The starting design was a 93-residue minibinder laid against a bacterial dipeptidyl-peptidase SH3 domain-containing protein from Sphingomonadaceae, or possibly one domain of it.

Target: MTHAYRKDLADTSLAGQVIASHYADPLIRHLVTAADFLREPHDSADLLDKLQPGQEIRMLDMSLGWAWGYGPDGRVGYVRAAAVAP

Starting binder: NRTIRRLRRLNRRVKRHGRRFLASRSPRDERALARAYRRLDRFNRRHGLVDEGSPFRFPSMSAESGVSMWRLHGERQADRSFERMLEAFEALQ

Backbone model:
């Protein structure tokens, strides 16, 4: 199981284990269109999974066109914000 | 504690701008919120709370992530995040 941690933002559940600028609880969101789930926030990044409409992610951040958080299998990565329902 | 009072004062300014940003969603209010976070970062640096090279010290306060947190999660999450920061600061006293 991967833990969502960046220096600027970490899962609140990791407080006391990691130090970050900010902490957030994951938000449940679903895809509205198929999209790649990527290791990094750019289209050429390593592909972790192909997500389908209706699949769930647990999102910590959405900025600069990318949603970041846990995919269906708990891995941490990025998907295009346009693919994620509000 | 004078440092805690100053941090809470700076956070009240952040909250004021965060509420304005949530109400307007304007770039102007977004920039004002970002500036409020940068003032907090400056305070942390002045008081020796930041060390990007140490996993046991605070990184730079990210204004961009702070704004994103208000936009995505809202005020309650931002308050919890600030309180976690204060807990870490008090542990360093």
């Amino acid at each position: 199981m991967t833990h969502a941690y960046r220096k600027d933002l970490a899962d609140t559940s990791l407080a006391g284990q990691v130090i970050a600028s900010h902490y957030a609880d994951p938000l449940i969101r679903h895809l509205v269109t198929a999209a790649d789930f990527l290791r990094e926030p750019h289209d050429s990044a390593d592909l972790l999974d192909k997500l389908q409409p209706g699949q769930e992610i647990r999102m910590l951040d959405m900025s600069l066109g990318w949603a970041w958080g846990y995919g269906p299998d708990g891995r941490v990565g990025y998907v295009r914000a346009a693919a994620v329902a509000p | 504690n004078r440092t805690i009072r100053r941090l809470r004062r700076l956070n009240r300014r952040v909250k004021r701008h965060g509420r304005r940003f949530l109400a307007s969603r304007s770039p102007r209010d977004e920039r004002a919120l970002a500036r409020a976070y940068r003032r907090l970062d400056r305070f942390n640096r002045r008081h020796g709370l930041v060390d990007e090279g140490s996993p046991f010290r605070f990184p730079s306060m990210s204004a961009e992530s702070g704004v994103s947190m208000w936009r995505l999660h809202g005020e309650r999450q931002a308050d919890r995040s600030f309180e976690r920061m204060l807990e870490a600061f008090e542990a360093l006293q």

A long binder loop ran along target Ile19 to His22. On the third helix, Leu72 nestled among target Leu27, Met59, Asp61 and Met62, while His73 hydrogen-bonded to the target's Leu60 backbone. The fourth helix lay over target Tyr23 to Asp25.

Nothing was measured in the laboratory; structures and outcomes alike were computed. Each variant was made from the best design so far, the parent sequence, and its changes were carried forward only if it ranked higher.

## Positions 73 and 80

Introducing p.His73Trp/p.Arg80Leu lowered the binder's predicted affinity. Tryptophan still lay against target Ala24 and Leu27 but lost the hydrogen bond to the Leu60 backbone, and leucine gave up the salt bridge to target Asp25. Either polar loss could have been responsible.

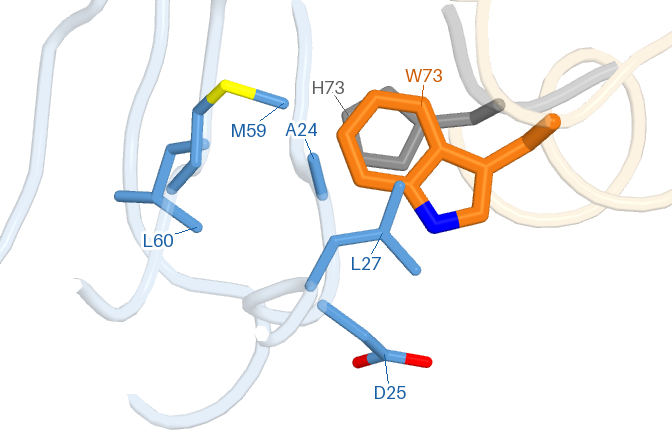
The p.His73Trp site, with the old side chain gray, the new one orange and target residues including Ala24, Leu27 and Leu60 blue. Throughout, dashed lines are the polar contacts of just the one model drawn; the text follows the consensus of the predictions, so the two can differ.

## Positions 52, 62, 72 and 84

If p.Glu52Asn/p.Ser62Leu/p.Leu72Arg/p.Arg84Gly was made, binding was expected to be far poorer. The binder could not be placed reliably. Putting a charged arginine beside target Leu27, Met59 and Met62 was a plausible cause, though not an isolated one.

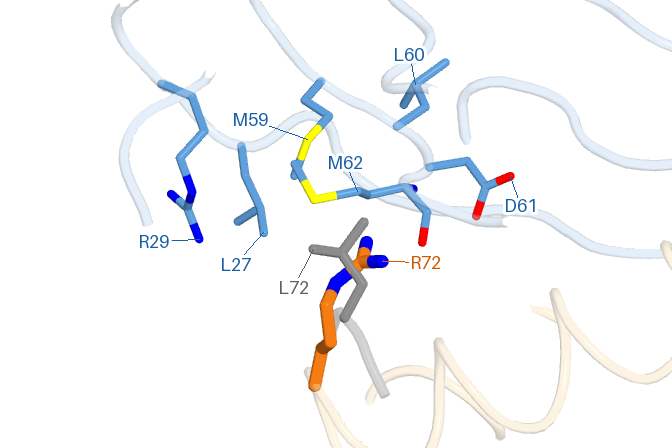
The p.Leu72Arg site with target Leu27, Met59, Asp61 and Met62.

## Positions 55 and 77

Predicted binding with p.Pro55Ile/p.Gln77Phe worsened sharply, and no trustworthy pose emerged. Pro55 had only grazed target Ile19, whereas Gln77 had hydrogen-bonded to the target's Asp25 backbone. The bulky ring may have fitted badly, or the loop may have needed proline's stiffness.

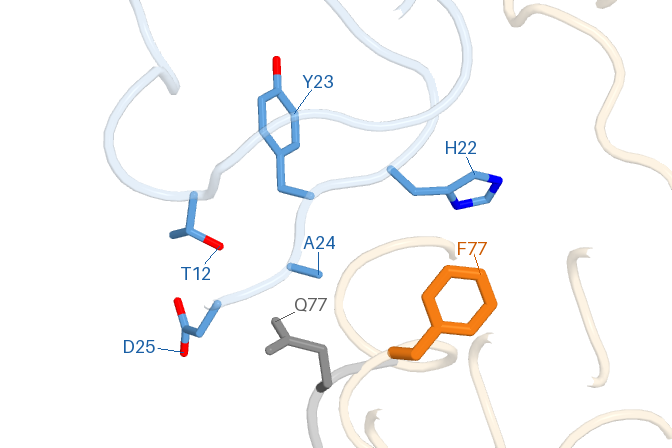
The p.Gln77Phe site with target Tyr23, Ala24 and Asp25.

## Positions 65 and 66

The p.Ser65Thr/p.Gly66Gln variant looked, as modelled, like a worse binder than the parent sequence. The hydrogen bond from position 65 moved from target Asp8 to Ser63, position 66 lost its backbone bond to target His22, and the binder shifted. Glutamine may have needed more room than was available.

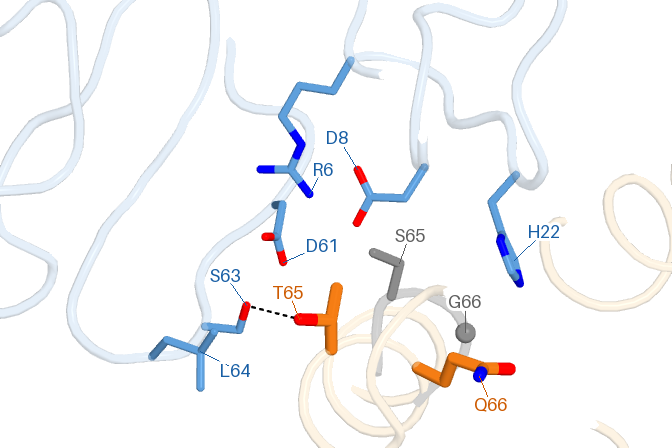
The p.Ser65Thr/p.Gly66Gln sites with target Asp8, His22 and Ser63.

## Position 65

After p.Ser65Thr, the binder was predicted to bind much as before, so serine stayed. Threonine preserved the hydroxyl and the hydrogen bond to target Asp8 while also touching His22. That pointed to Gln66, alone or in combination, as the previous variant's problem.

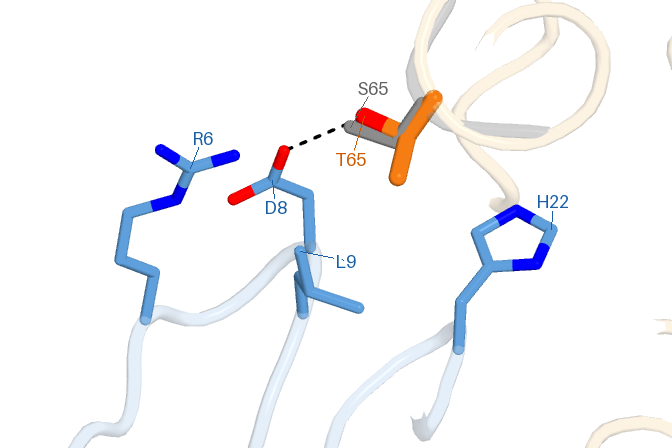
The p.Ser65Thr site with target Asp8 and His22.

## Positions 65 and 72

By prediction, p.Ser65His/p.Leu72Trp severely impaired binding. There was no dependable pose to inspect. Both side chains grew, so crowding near target Asp8 or around target Leu27 and Met59 was a reasonable guess.

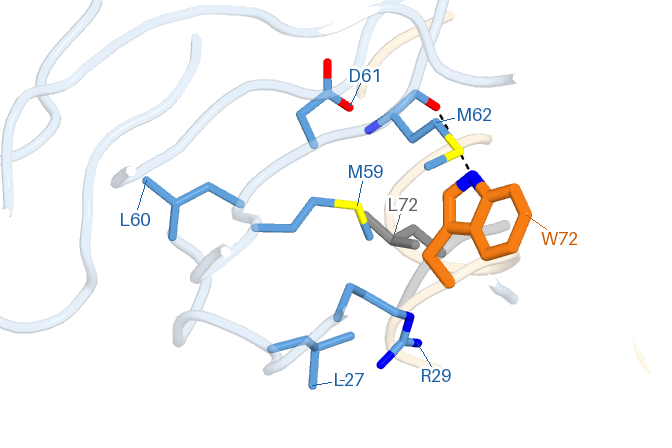
The p.Leu72Trp site with target Leu27, Met59 and Met62.

## Positions 50, 63, 69 and 84

Introducing p.Val50Ile/p.Ala63Phe/p.Met69Phe/p.Arg84Leu raised predicted affinity, and this became the parent sequence. Where Met69 had touched target His22, Phe69 spread across Leu9, His22, Tyr23 and Ala24. Leu84 kept target Ala15 and Tyr23 and added Thr12. Positions 50 and 63 made no lasting contact, so broader nonpolar packing from the helices seemed the likeliest explanation, although no change was isolated.

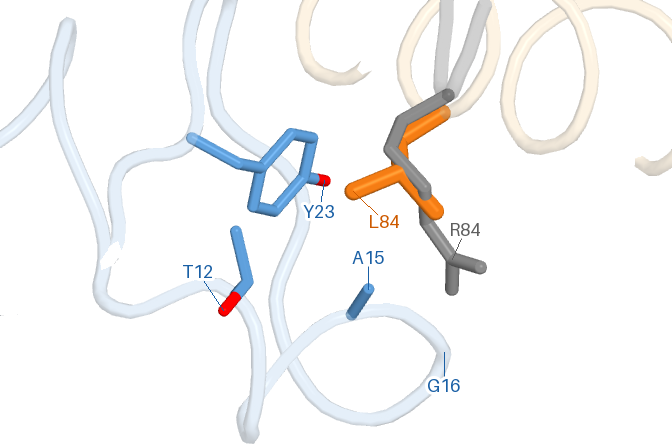
The p.Arg84Leu site with target Thr12, Ala15 and Tyr23.

## Positions 63, 65, 69 and 84

If p.Phe63Ala/p.Ser65Thr/p.Phe69Met/p.Leu84Arg was made, binding was expected to be poorer. Met69 lacked the ring's reach to target Leu9 and Tyr23, while Arg84 kept leucine's neighbours and Thr65 bonded to target Asp8. Since threonine had been neutral earlier, the reversions as a group probably carried the cost.

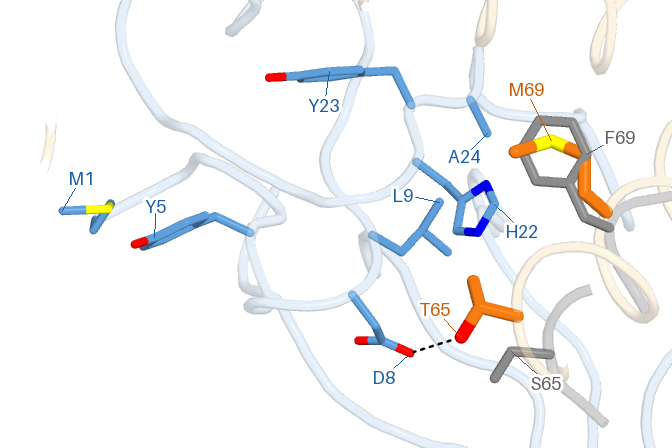
The p.Phe69Met/p.Ser65Thr sites with target Asp8, Leu9, His22 and Tyr23.

## Positions 72 and 88

Computed binding with p.Leu72Val/p.Ala88Tyr worsened greatly. The shorter valine kept target Met62 but lost Met59 and Asp61. Tyr88 reached target Gly16, Val18 and Ile19, while binder Gln77 came away from Ala24 and Asp25. An underfilled site at 72, excess bulk at 88, or both could explain it.

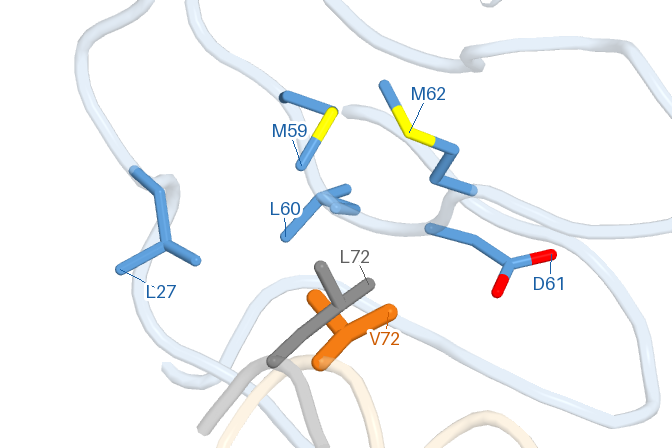
The p.Leu72Val site with target Met59, Asp61 and Met62.

## Positions 62, 64, 72 and 85

The p.Ser62Tyr/p.Glu64Tyr/p.Leu72Met/p.Met85Leu variant looked weaker than the parent sequence in prediction. Yet Tyr62 gained target Ser21 and His22, and Met72 added target Leu27. Tyr64 remained peripheral, and position 85 loosened its hold on target Ser21. The contacts did not readily explain the decline.

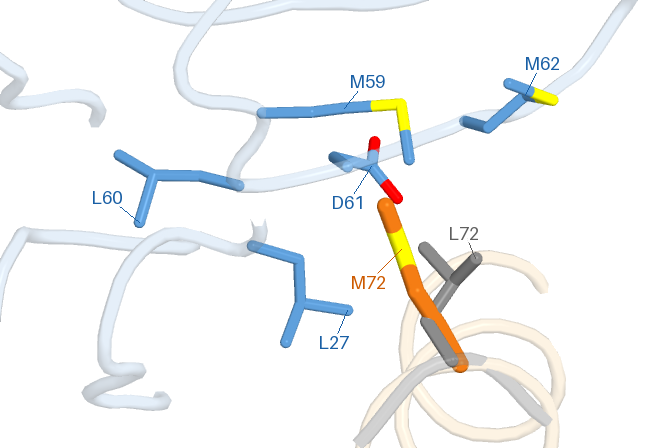
The p.Leu72Met site with target Leu27, Met59 and Met62.

## Positions 58, 65, 68 and 84

After p.Phe58Tyr/p.Ser65Tyr/p.Ser68Asn/p.Leu84Phe, the binder was predicted to bind more loosely. Tyr65 reached target Leu9, His22 and Asp61, but the pose moved, and binder positions 68 and 72 both lost target Met62. Tyr58 stayed clear and Phe84 kept the same partners. The large ring at 65 may have displaced the helix.

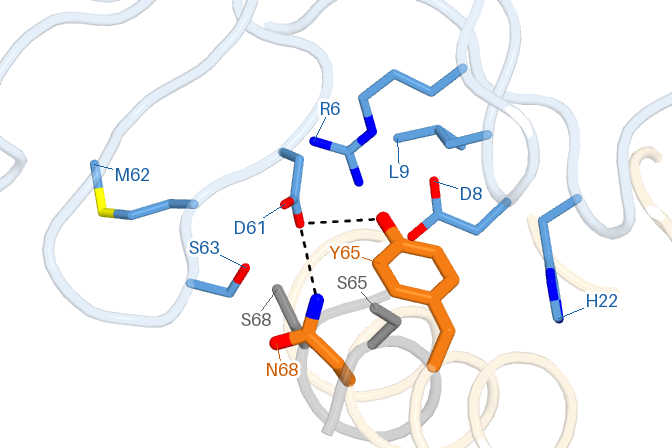
The p.Ser65Tyr/p.Ser68Asn sites with target Leu9, His22, Asp61 and Met62.

## Positions 73 and 85

As modelled, p.His73Asn/p.Met85Glu badly impaired binding. Asparagine lost the bond to the target's Leu60 backbone and only skimmed Ala24 and Leu27, and binder Gln77 disengaged. Glu85 put a charge against target Ser21 and Tyr23, where shedding water may have added a penalty.

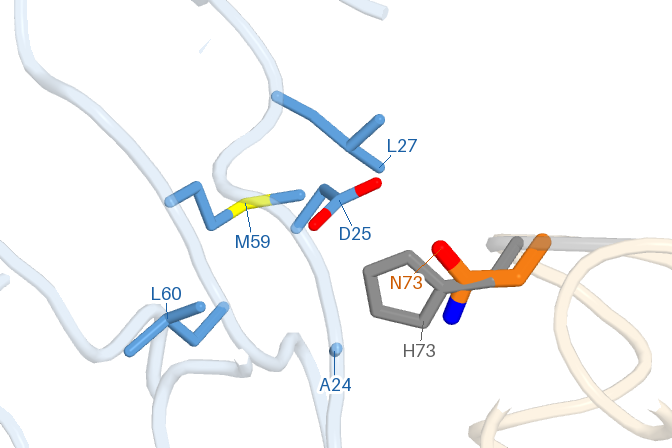
The p.His73Asn site with target Ala24, Leu27 and Leu60.

## Position 53

Introducing p.Gly53Pro left predicted affinity about the same, and glycine was retained. The loop proline merely brushed target Lys7. Binder Met61 gained target Asp8 as Gln77 lost target Asp25, perhaps an even trade.

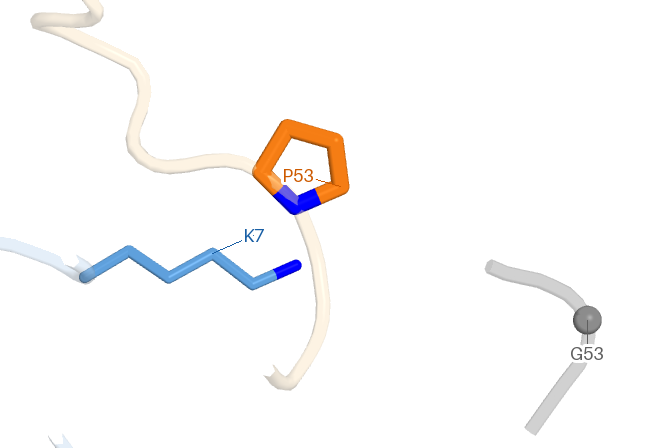
The p.Gly53Pro site with target Lys7, the old binder overlaid on the new pose.

## Position 88

If p.Ala88Thr was made, binding was expected to be better, and the change was carried forward. Alanine had scarcely reached target Tyr23. Threonine hydrogen-bonded to the target's Gly16 backbone and rested against Val18 and Ile19, its hydroxyl and methyl apparently suiting a loop that offered both backbone and nonpolar side chains. Binder Gln77 lost its contacts here too, suggesting they were dispensable.

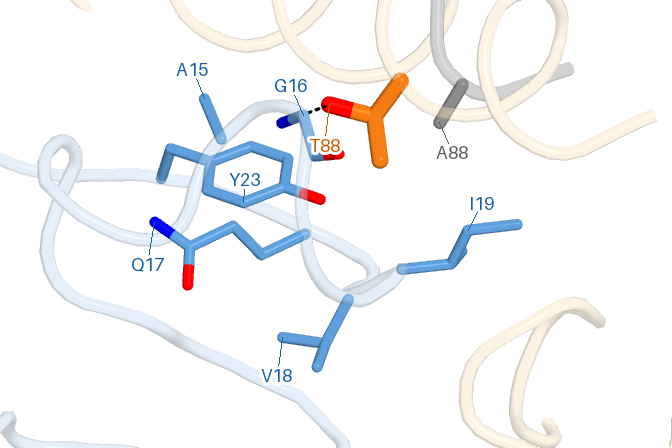
The p.Ala88Thr site with target Gly16, Val18 and Ile19.

## Positions 49 and 50

Predicted binding with p.Leu49Val/p.Ile50Val improved, giving a new parent sequence. Previously out of steady contact, these loop positions now lightly touched target Ile19, Lys7 and Ser21, and binder Thr88 gained a hydrogen bond to target Tyr23. Such faint local contact suggested an indirect effect on how the loop sat.

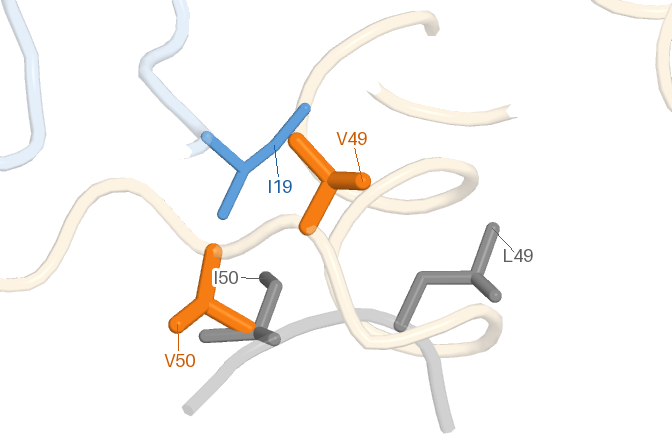
The p.Leu49Val/p.Ile50Val sites with target Ile19, the old binder overlaid on the new pose.

## Position 52

The p.Glu52Lys variant was modelled as a worse binder than the parent sequence. Glutamate had lain at the edge of target Lys7, whereas lysine made no persistent contact. Reversing the charge may have turned a weak attraction into repulsion.

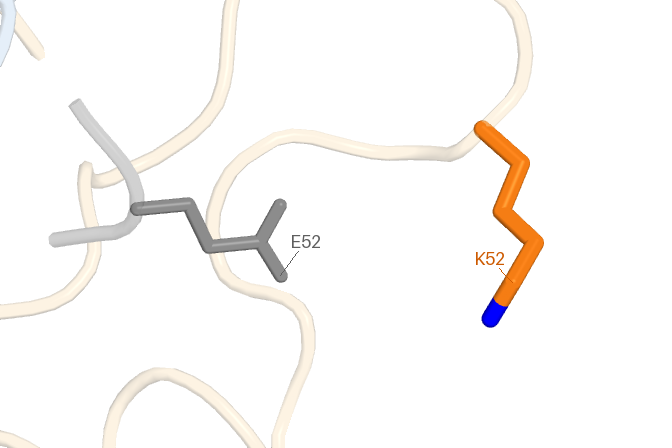
The p.Glu52Lys site, the old binder overlaid on the new pose, with no target residue near enough to draw.

## Position 66

After p.Gly66Leu, the binder was predicted to bind far more loosely. Leucine, like glycine, hardly touched target His22, but binder Tyr37 and Phe69 both lost that histidine as Met61 moved onto it. Together with the glutamine variant, this suggested that bulk at 66 disturbed the packing around His22.

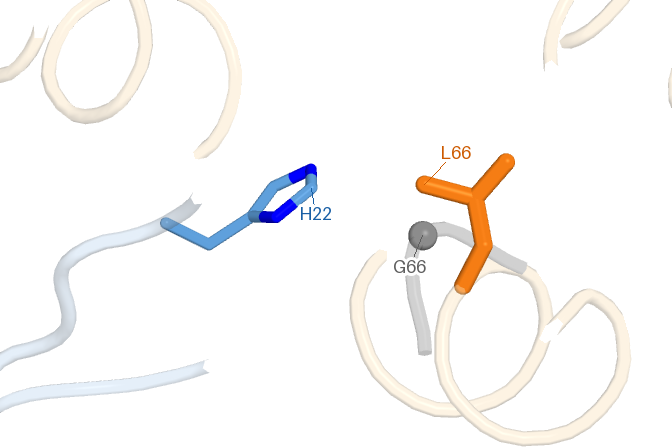
The p.Gly66Leu site with target His22.

## Positions 50 and 68

By prediction, p.Val50Ile/p.Ser68Asp impaired binding. Ile50 settled against target Ile19 and Asp68 kept the hydrogen bond to target Ser63, although binder Leu92 lost target Gln17. A carboxylate near target Asp61 may have been unfavorable, but the variant also undid part of an earlier beneficial pair.

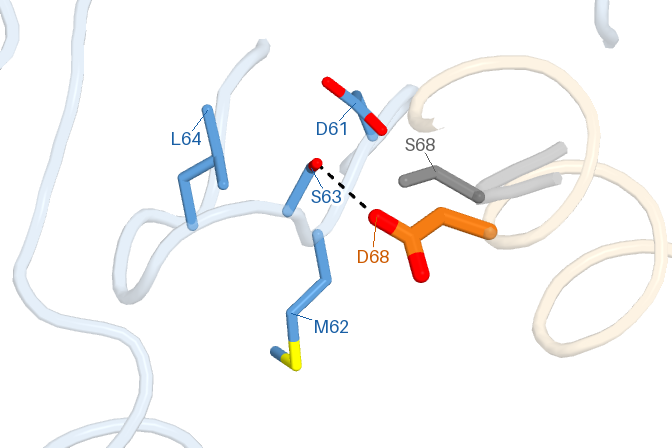
The p.Ser68Asp site with target Asp61 and Ser63.

## Position 56

Introducing p.Phe56Val lowered computed affinity. The loop phenylalanine had lain against target Pro41, Ser63, Leu64 and Trp66, and valine held none of them. It was presumably too short to reach this largely nonpolar patch.

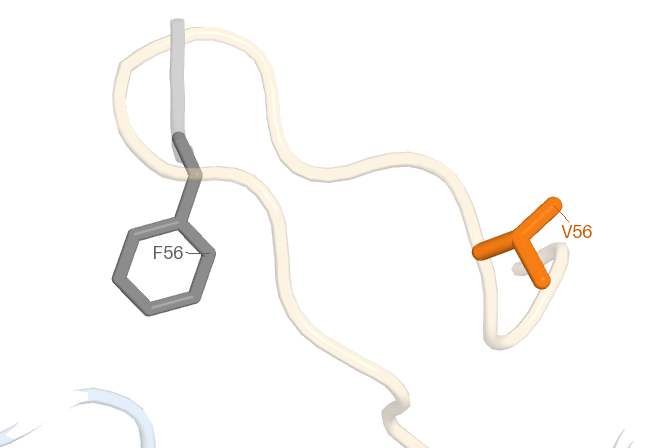
The p.Phe56Val site, the old binder overlaid on the new pose, with no target residue near enough to draw.

## What the target wants

The best design carried p.Leu49Val/p.Ala63Phe/p.Met69Phe/p.Arg84Leu/p.Ala88Thr, with position 50 back at valine. It ranked far above the start, with a confidently predicted interface.

Final binder: NRTIRRLRRLNRRVKRHGRRFLASRSPRDERALARAYRRLDRFNRRHGVVDEGSPFRFPSMSFESGVSFWRLHGERQADRSFELMLETFEALQ

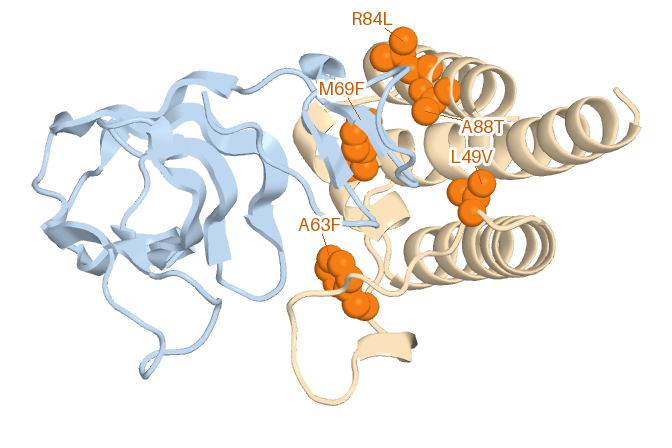
The final complex, with the target pale blue, the binder pale orange and side chains that differ from the start as orange spheres.

The predictions favored a broad nonpolar binder face: Phe69 across target Leu9 and His22 to Ala24, Leu72 against Leu27 and Met59, Leu84 on Ala15 and Tyr23, and Phe56 by Pro41 and Trp66. Around it, they favored well-placed polar groups, with binder His73 and Thr88 bonding to the target backbone at Leu60 and Gly16, Arg80 pairing with target Asp25, and small hydroxyl side chains at 65 and 68.

Single changes argued against bulk at binder position 66, a positive charge at 52 and a short side chain at 56. Every replacement of Leu72 or His73 also fared worse, though always alongside other changes. Added contacts alone did not ensure better predicted binding, particularly when a larger side chain came with a shifted pose.